# Nanobody mutations against large ribosomal subunit protein uL23

Target, large ribosomal subunit protein uL23: MTFHPTRVIIKPYVTEKTLLLIEKENKLTFIIRRDATKTQVKNAIERLFNVEVEQVNTYITKYGKKAIVKLKKGYSAEEVGMRLGIF

Starting nanobody, numbered sequentially like the target: QVQLQESGGGLVQPGGSLRLSCAASGFTFSNYQMSWVRQAPGEGREWVSSINHETGIKYYADSVKGRFTIARDNVKNTLYLLMDSLKSDDTAVYYCARLDFDPGISLSWGQGTQVTVSS

Backbone model:
């Protein structure tokens, strides 16, 4: 069986800065589809990882649309990073 | 087509051990990080463990660390979960899972294998 969480989220976006966001601010960063909304990103992350999302901020760069996703207290962005193979 | 077949579940006493297996086909197994997830009755899916295909680094949820061991055999295209010191809280259906990022994030899993820890 295959689960496609609306194909909203393309992949994790990993840089030195985004790794610090995981550690210091409990935030994960993703490349997302350009037509993806904040609500779609929130729902996709919550379903995929069984977590609760506190906040989503999106922004567009010349290399694509990105989302910064903050997890609610009680959920660890570091643990999700391990599940994603970021580390 | 991705196919994952879990096996090795069963009924076991607290403190017991089980070895789960997952036979993979329809993709190049060695190119993917593999995971175990589980789902207890009335609950959402819980991540259990992952193993990276490139580094071989193993990751565990805090609830299973020190008790479970993930392993893979890229020749046999098989993922394993060795479960020791089982507790009633480990009762769940266990799924072998592949996380893929091309053309977008997706999760594939098998039919699952039931593990029941009962005194």
């Amino acid at each position: 069986m295959t689960f496609h969480p609306t194909r909203v989220i393309i992949k994790p976006y990993v840089t030195e800065k985004t790794l610090l966001l995981i550690e210091k601010e409990n935030k994960l960063t993703f490349i997302i589809r350009r037509d993806a909304t904040k609500t779609q990103v929130k729902n996709a992350i919550e379903r995929l990882f069984n977590v609760e999302v506190e906040q989503v901020n999106t922004y567009i760069t010349k290399y694509g649309k990105k989302a910064i996703v903050k997890l609610k207290k009680g959920y660890s962005a570091e643990e999700v990073g391990m599940r994603l193979g970021i580390f | 087509q991705v196919q994952l077949q879990e096996s090795g579940g069963g009924l076991v006493q607290p403190g017991g051990s089980l070895r789960l297996s997952c036979a993979a086909s329809g993709f190049t197994f060695s190119n993917y990080q593999m995971s175990w997830v589980r789902q207890a009755p009335g609950e959402g899916r819980e991540w259990v463990s992952s193993i990276n295909h490139e580094t071989g680094i193993k990751y565990y949820a805090d609830s299973v660390k020190g008790r479970f061991t993930i392993a893979r055999d890229n020749v046999k295209n098989t993922l394993y979960l060795l479960m020791d010191s089982l507790k009633s809280d480990d009762t769940a259906v266990y799924y072998c899972a592949r996380l893929d990022f091309d053309p977008g994030i997706s999760l594939s899993w098998g039919q699952g294998t039931q593990v029941t820890v009962s005194s």

Every structure and effect described here is a computed prediction, and none comes from a measurement.

## The binder's CDR1 and CDR3 loops

How should the binder mutant Leu107→Ile, in CDR3, rank against the starting design?

Prediction: Below it. Neither version has a reliable modelled position on the target, so contacts cannot explain the difference. The starting design remains the parent, meaning the best design so far and the one on which the next mutant is built.

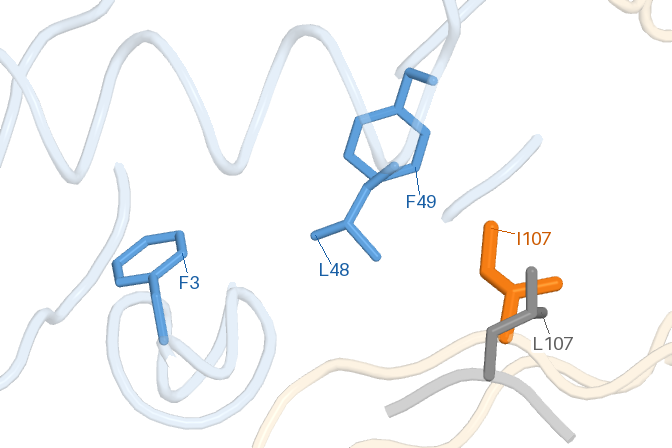
Leu107→Ile, with the old side chain in gray, the new one in orange, and target Phe3, Leu48 and Phe49 in blue. Throughout, dashed lines are the polar contacts of just the one model drawn; the text goes by what most predictions agree on, which may be fewer bonds.

What is the expected effect of Gln33→Val, in CDR1?

Prediction: It is expected to diminish binding. Valine replaces a hydrogen-bonding amide with a short, branched hydrocarbon. With neither design placed reliably, the cause is unclear, and Gln33 stays.

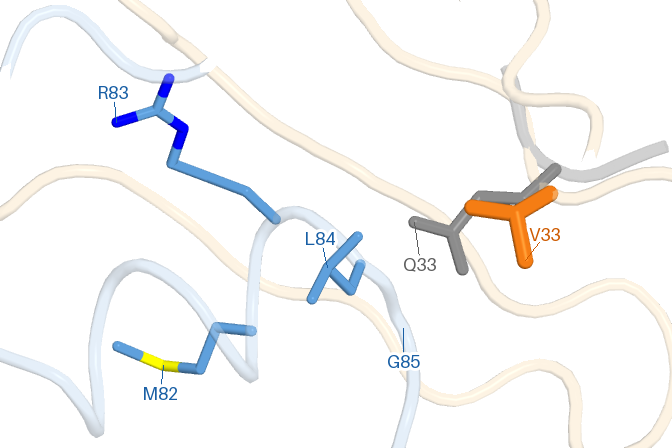
Gln33→Val beside target Met82, Arg83, Leu84 and Gly85.

Is the CDR3 mutant Pro103→Asp likely to gain or lose affinity?

Prediction: It is likely to gain, and it becomes the parent. The binder now takes up a defined position, although Asp103 itself makes no consistent contact with the target. Proline restricts the backbone, so replacing it may let the loop adopt a shape that fits.

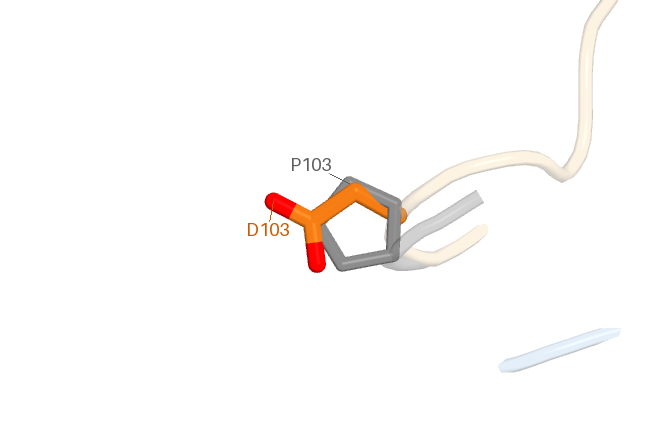
Pro103→Asp, with no target residue near enough to draw.

Does Phe29→Ser/Ile105→Leu/Ser106→Glu improve binding, or is it a liability?

Prediction: It is a serious liability, and the parent stands. In the parent, Ile105 forms backbone hydrogen bonds with target Ile9 and Ile10 and rests against target Ile9 and Leu48. Binder Ser106 meets target His4, while Phe29, in CDR1, has no lasting contact. The mutant cannot be placed with confidence, and no single mutation can be blamed.

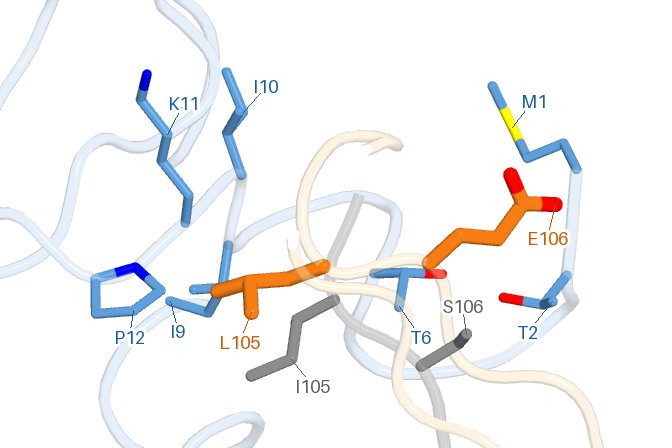
Ile105→Leu/Ser106→Glu with target residues including Thr2, Thr6, Ile9 and Ile10.

Would you keep or drop Asp100→Ser, in CDR3?

Prediction: Keep it as the new parent, since modelled binding improves. Neither residue at 100 touches the target consistently, but contacts appear elsewhere. Binder Trp47 meets target Met82, binder Tyr59 meets target Phe87, and binder Asp103 meets target Arg7. The effect seems indirect, perhaps because removing a charge helps the loop settle.

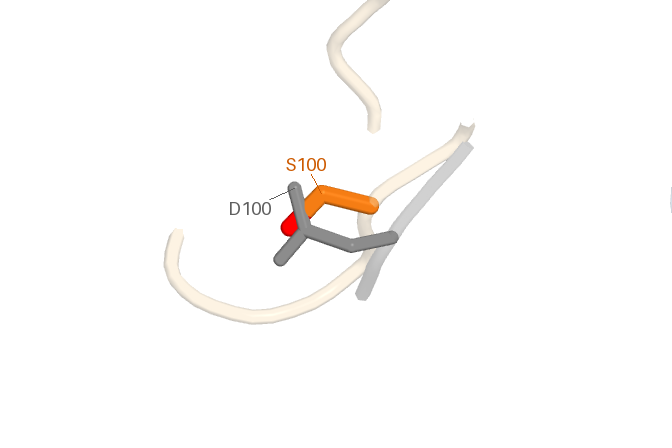
Asp100→Ser, with no target residue within drawing distance.

## Where CDR3 meets the target

Would the binder bind better or worse after Asp103→Ser/Ser106→Thr/Ser108→Val?

Prediction: Much worse, apparently. Ser103 gives up the aspartate's salt bridge to target Arg7. Val108 still touches target Thr2 but loses the serine's hydrogen bond to it, while Thr106 stays against target His4. Binder Leu99 gains target Phe49, but binder Trp47, Tyr59 and Ile105 lose target Met82, Phe87 and Lys11, respectively. The lost polar bonds are a plausible cause, though the mutations cannot be separated. None is kept.

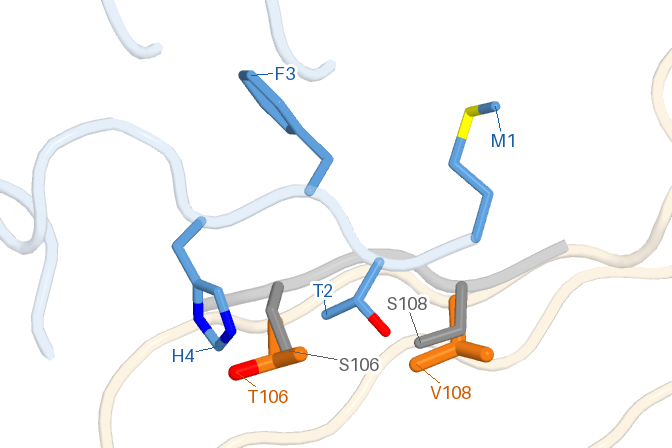
Ser106→Thr/Ser108→Val alongside target Met1, Thr2, Phe3 and His4.

Where should Phe101→Tyr rank against the parent?

Prediction: About level with it. Phe101 lies against target Pro12 and Leu84. Tyrosine lies against target Lys11 and Pro12 and hydrogen-bonds to the backbone of target Leu84, presumably through its added hydroxyl. Binder Trp47 loses target Met82, so gains and losses may cancel. The parent keeps Phe101.

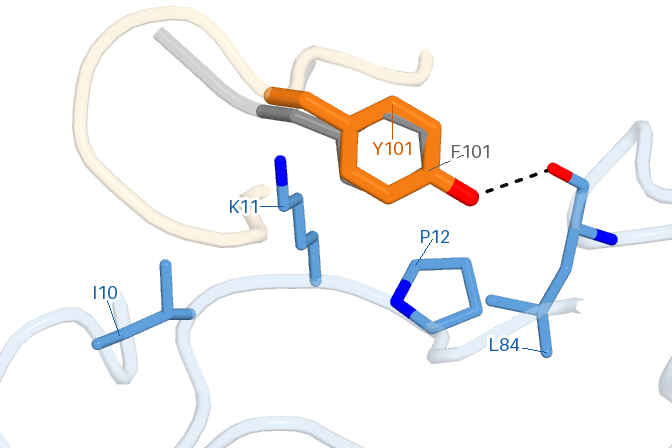
Phe101→Tyr among target Ile10, Lys11, Pro12 and Leu84.

What effect is expected from Tyr59→Ser/Asp103→Tyr/Ile105→Glu?

Prediction: Binding should diminish sharply, so the parent is unchanged. The mutant has no dependable placement. It removes the CDR2 ring that covers target Met82 and Phe87, along with the charge that pairs with target Arg7. It also puts a carboxylate where Ile105 touches target Ile9, Lys11, Phe30 and Leu48. Burying a charge in such a largely nonpolar site is usually costly, but any of the three mutations could contribute.

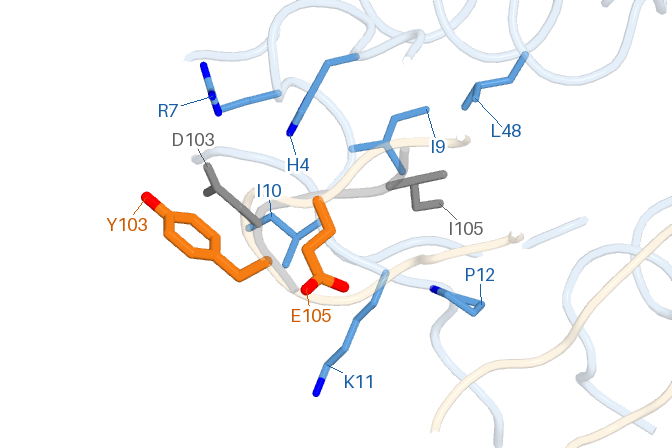
Asp103→Tyr/Ile105→Glu laid onto the parent's pose, near target Arg7, Ile9, Lys11 and Leu48.

Is Phe101→Ile/Ser106→Tyr/Ser108→Gly likely to gain or lose affinity?

Prediction: It is likely to lose a great deal, and it is discarded. The model no longer settles on a binding position. The aromatic ring against target Pro12 and Leu84 is gone, a bulky ring replaces the serine beside target His4, and the serine that bonds to target Thr2 becomes a flexible glycine. Their separate costs are unknown.

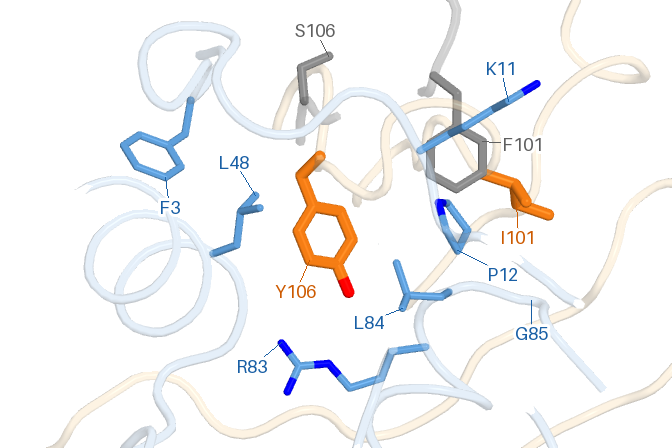
Phe101→Ile/Ser106→Tyr laid onto the parent's pose, near target Phe3, Pro12, Leu48 and Leu84.

Does Ile105→Leu alone help binding or hurt it?

Prediction: Neither; it is about neutral, and the parent keeps Ile105. Leucine preserves the backbone hydrogen bond with target Ile9 and the packing against target Ile9 and Leu48, while trading target Lys11 and Phe30 for Leu84. The site appears to accept either branching pattern at this size.

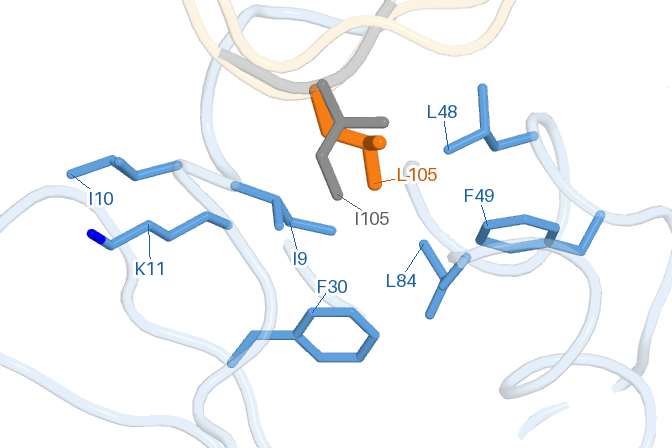
Ile105→Leu among target residues including Ile9, Phe30, Leu48 and Leu84.

Would you keep or drop Phe101→Tyr/Ile105→Leu/Leu107→Ile?

Prediction: Keep it; computed binding improves, and it becomes the parent. Tyr101 again touches target Lys11 and Pro12 and bonds to the backbone of target Leu84. Leu105 pairs its backbone with both Ile9 and Ile10 of the target and nestles against target Ile9, Leu48, Phe49 and Leu84. Position 107 exchanges a backbone hydrogen bond with target Phe3 for packing against target Leu48 and Phe49. Binder Trp47 loses target Met82.

Singly, the first two mutations are neutral, and the third is unfavorable in the starting design. The gain may come from Leu105 and Ile107 covering one hydrophobic patch together, but no mutant tests Ile107 alone in this background.

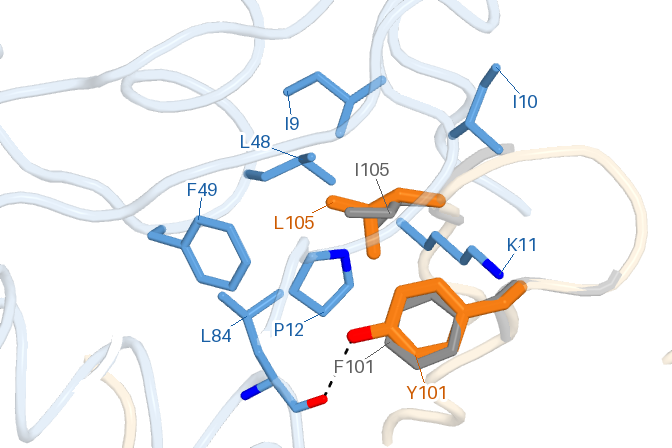
Phe101→Tyr/Ile105→Leu with target residues including Ile9, Pro12, Phe49 and Leu84.

Would binding be better or worse after Tyr101→Phe/Leu105→Gly/Ser106→Arg?

Prediction: Far worse, so the parent stays. No convincing complex emerges. Glycine removes the side chain that fills the hydrophobic site, and arginine adds bulk and charge where Ser106 only grazes target Phe3, His4 and Pro5. Since phenylalanine at 101 serves earlier parents, the other two mutations are the likelier causes.

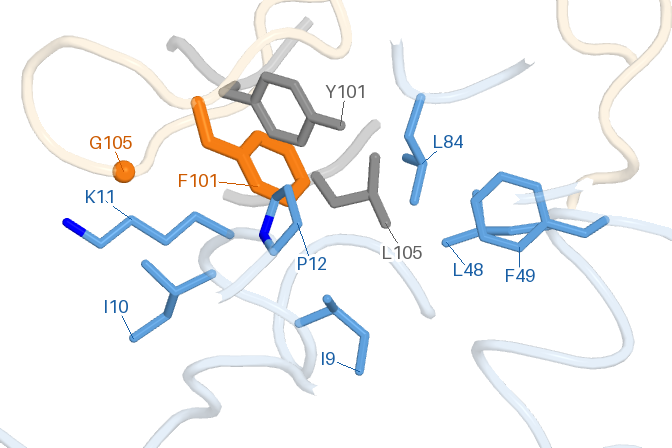
Tyr101→Phe/Leu105→Gly with target residues including Ile9, Pro12, Leu48 and Leu84.

How should Leu105→Tyr rank against the parent?

Prediction: Far below it, and Leu105 is retained. Leucine provides both backbone pairing and nonpolar packing, whereas the tyrosine mutant has no reliable position. Its longer, rigid ring and polar tip probably fit poorly among target Ile9, Leu48, Phe49 and Leu84.

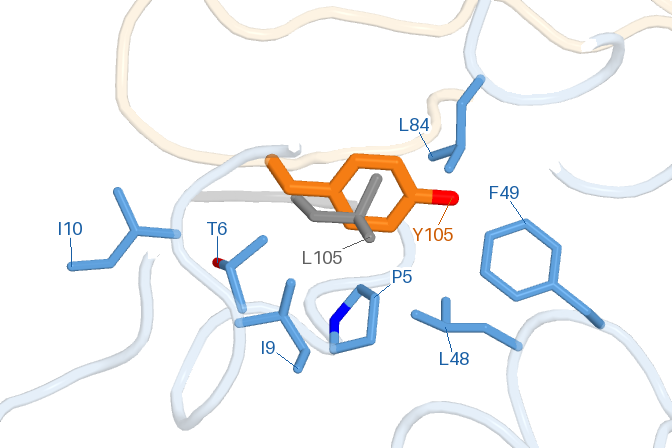
Leu105→Tyr near target Ile9, Leu48, Phe49 and Leu84.

What is the expected effect of Asp103→Pro/Leu105→Ile/Ser106→Glu?

Prediction: It is expected to weaken binding greatly and is set aside. The binder's placement becomes uncertain. Asp103 has no persistent target contact in this parent, so proline may act through loop shape. Glutamate may also be unsuitable beside target Phe3, His4 and Pro5. Isoleucine is the least suspect, having matched leucine at 105 earlier.

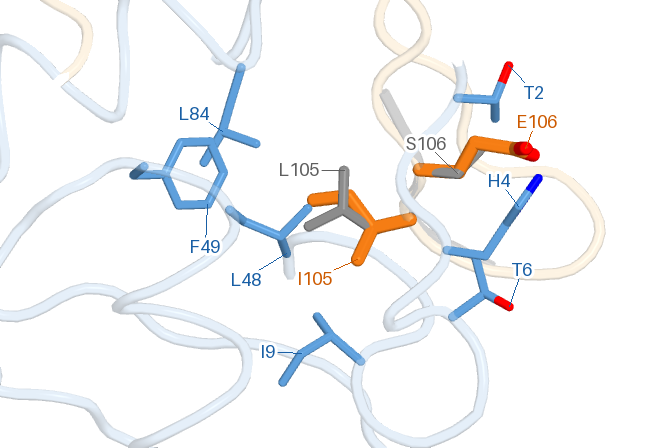
Leu105→Ile/Ser106→Glu with target residues including Thr2, His4, Ile9 and Leu48.

## CDR2 and CDR3 around the target's C-terminal end

Is Asn52→Lys, in CDR2, likely to gain or lose affinity?

Prediction: Likely neither; affinity probably holds. Asn52 just brushes target Gly85, while the longer lysine hydrogen-bonds to the backbone of target Gly85 and Phe87 and leans on the latter. These bonds may only repay the cost of taking a flexible, charged side chain away from water. Asn52 stays.

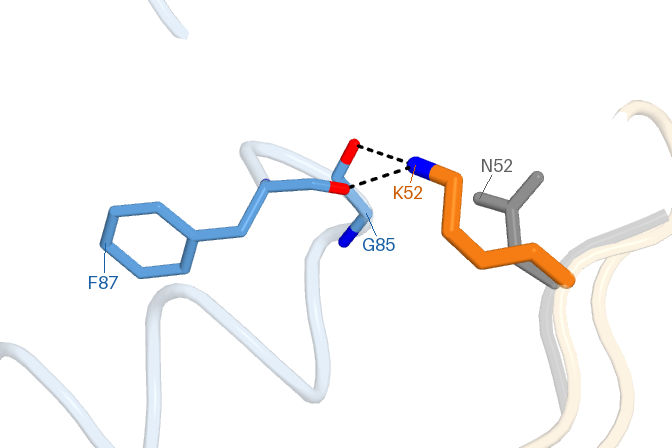
Asn52→Lys beside target Gly85 and Phe87.

Is Leu105→Trp, in CDR3, an improvement or a liability?

Prediction: It is a major liability, and the parent stands. With tryptophan in place of the closely packed leucine, the binder cannot be positioned confidently. Together with the tyrosine mutant, this suggests that the site around target Ile9 and Leu48 limits size and shape, so hydrophobicity alone is not enough.

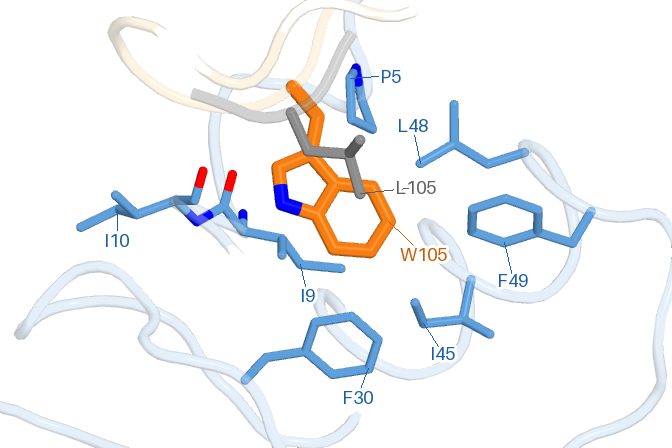
Leu105→Trp laid onto the parent's pose, near target Ile9, Phe30, Ile45, Leu48 and Phe49.

Would you keep or drop Tyr59→Leu, in CDR2?

Prediction: Drop it; modelled binding suffers badly. Leucine still touches target Met82 and Phe87, but binder Gln33 loses its hydrogen bond to the backbone of target Met82. The broad tyrosine ring may support this part of the interface in a way that leucine cannot, even with the same partners.

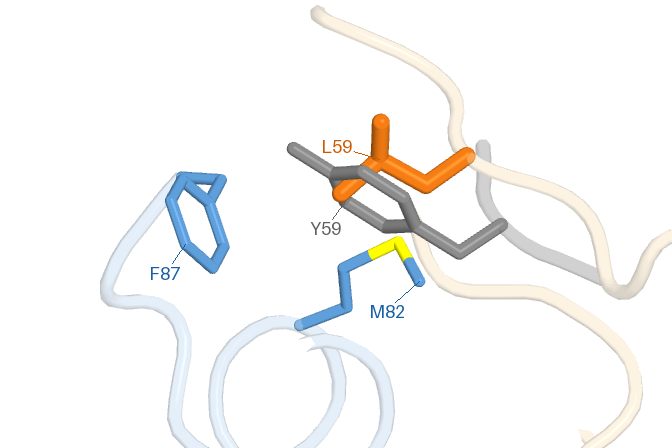
Tyr59→Leu against target Met82 and Phe87.

Would the binder bind better or worse after Ser50→Asp, also in CDR2?

Prediction: Much worse, so Ser50 stays. Serine scarcely reaches target Arg83. Aspartate presses against it, but no salt bridge appears despite their opposite charges. Binder Gln33 loses its bond to the backbone of target Met82, and binder Trp47 trades target Glu79 for Phe49. The larger, charged group may disturb its neighbors without forming a compensating bond.

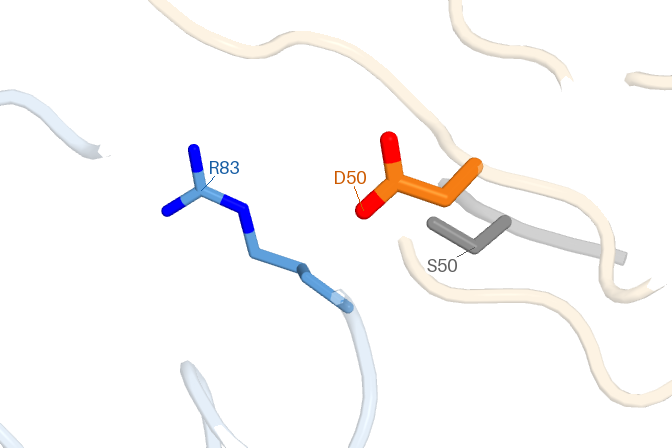
Ser50→Asp next to target Arg83.

## The whole interface

The best design carries Asp100→Ser/Phe101→Tyr/Pro103→Asp/Ile105→Leu/Leu107→Ile, all in CDR3. It is predicted to bind far better than the starting design, and its interface is modelled with confidence.

Final sequence: QVQLQESGGGLVQPGGSLRLSCAASGFTFSNYQMSWVRQAPGEGREWVSSINHETGIKYYADSVKGRFTIARDNVKNTLYLLMDSLKSDDTAVYYCARLSYDDGLSISWGQGTQVTVSS

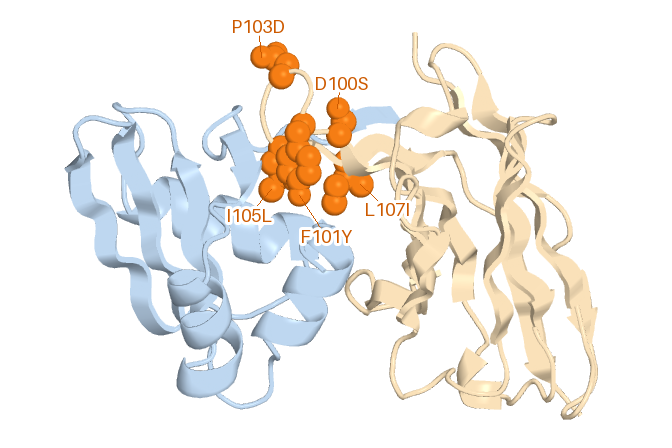
The final complex, with the target in pale blue, the binder in pale orange, and side chains that differ from the start as orange spheres.

The predictions favor a CDR3 that pairs its backbone with target Ile9 and Ile10 and covers the hydrophobic patch of target Leu48, Phe49 and Leu84. Binder position 105 is central and suits a medium-sized aliphatic side chain, leucine or isoleucine. The best combination has Leu105 and Ile107, with the aromatic Tyr101 against target Lys11 and Pro12. Serine at 100 and aspartate at 103 are also favored, apparently in large part through indirect effects on the loop.

Around this core, the predictions favor keeping the ring of binder Tyr59 against target Met82 and Phe87, and the amide of binder Gln33, which bonds to the backbone of target Met82 and Arg83. Binder Leu99 rests on target Leu84. In the framework, Arg45 bonds through its backbone to target Asn50, Trp47 covers target Glu79 and Arg83, and Trp109 meets target Phe3. No mutant tests these last four positions.

The substitutions predicted to be worth avoiding are tyrosine or tryptophan at 105, proline at 103, leucine at 59, valine at 33, and aspartate at 50 or 100. Glycine or glutamate at 105 and replacements for the small, polar Ser106 and Ser108 also look unfavorable, although that evidence comes only from mutants with several changes at once.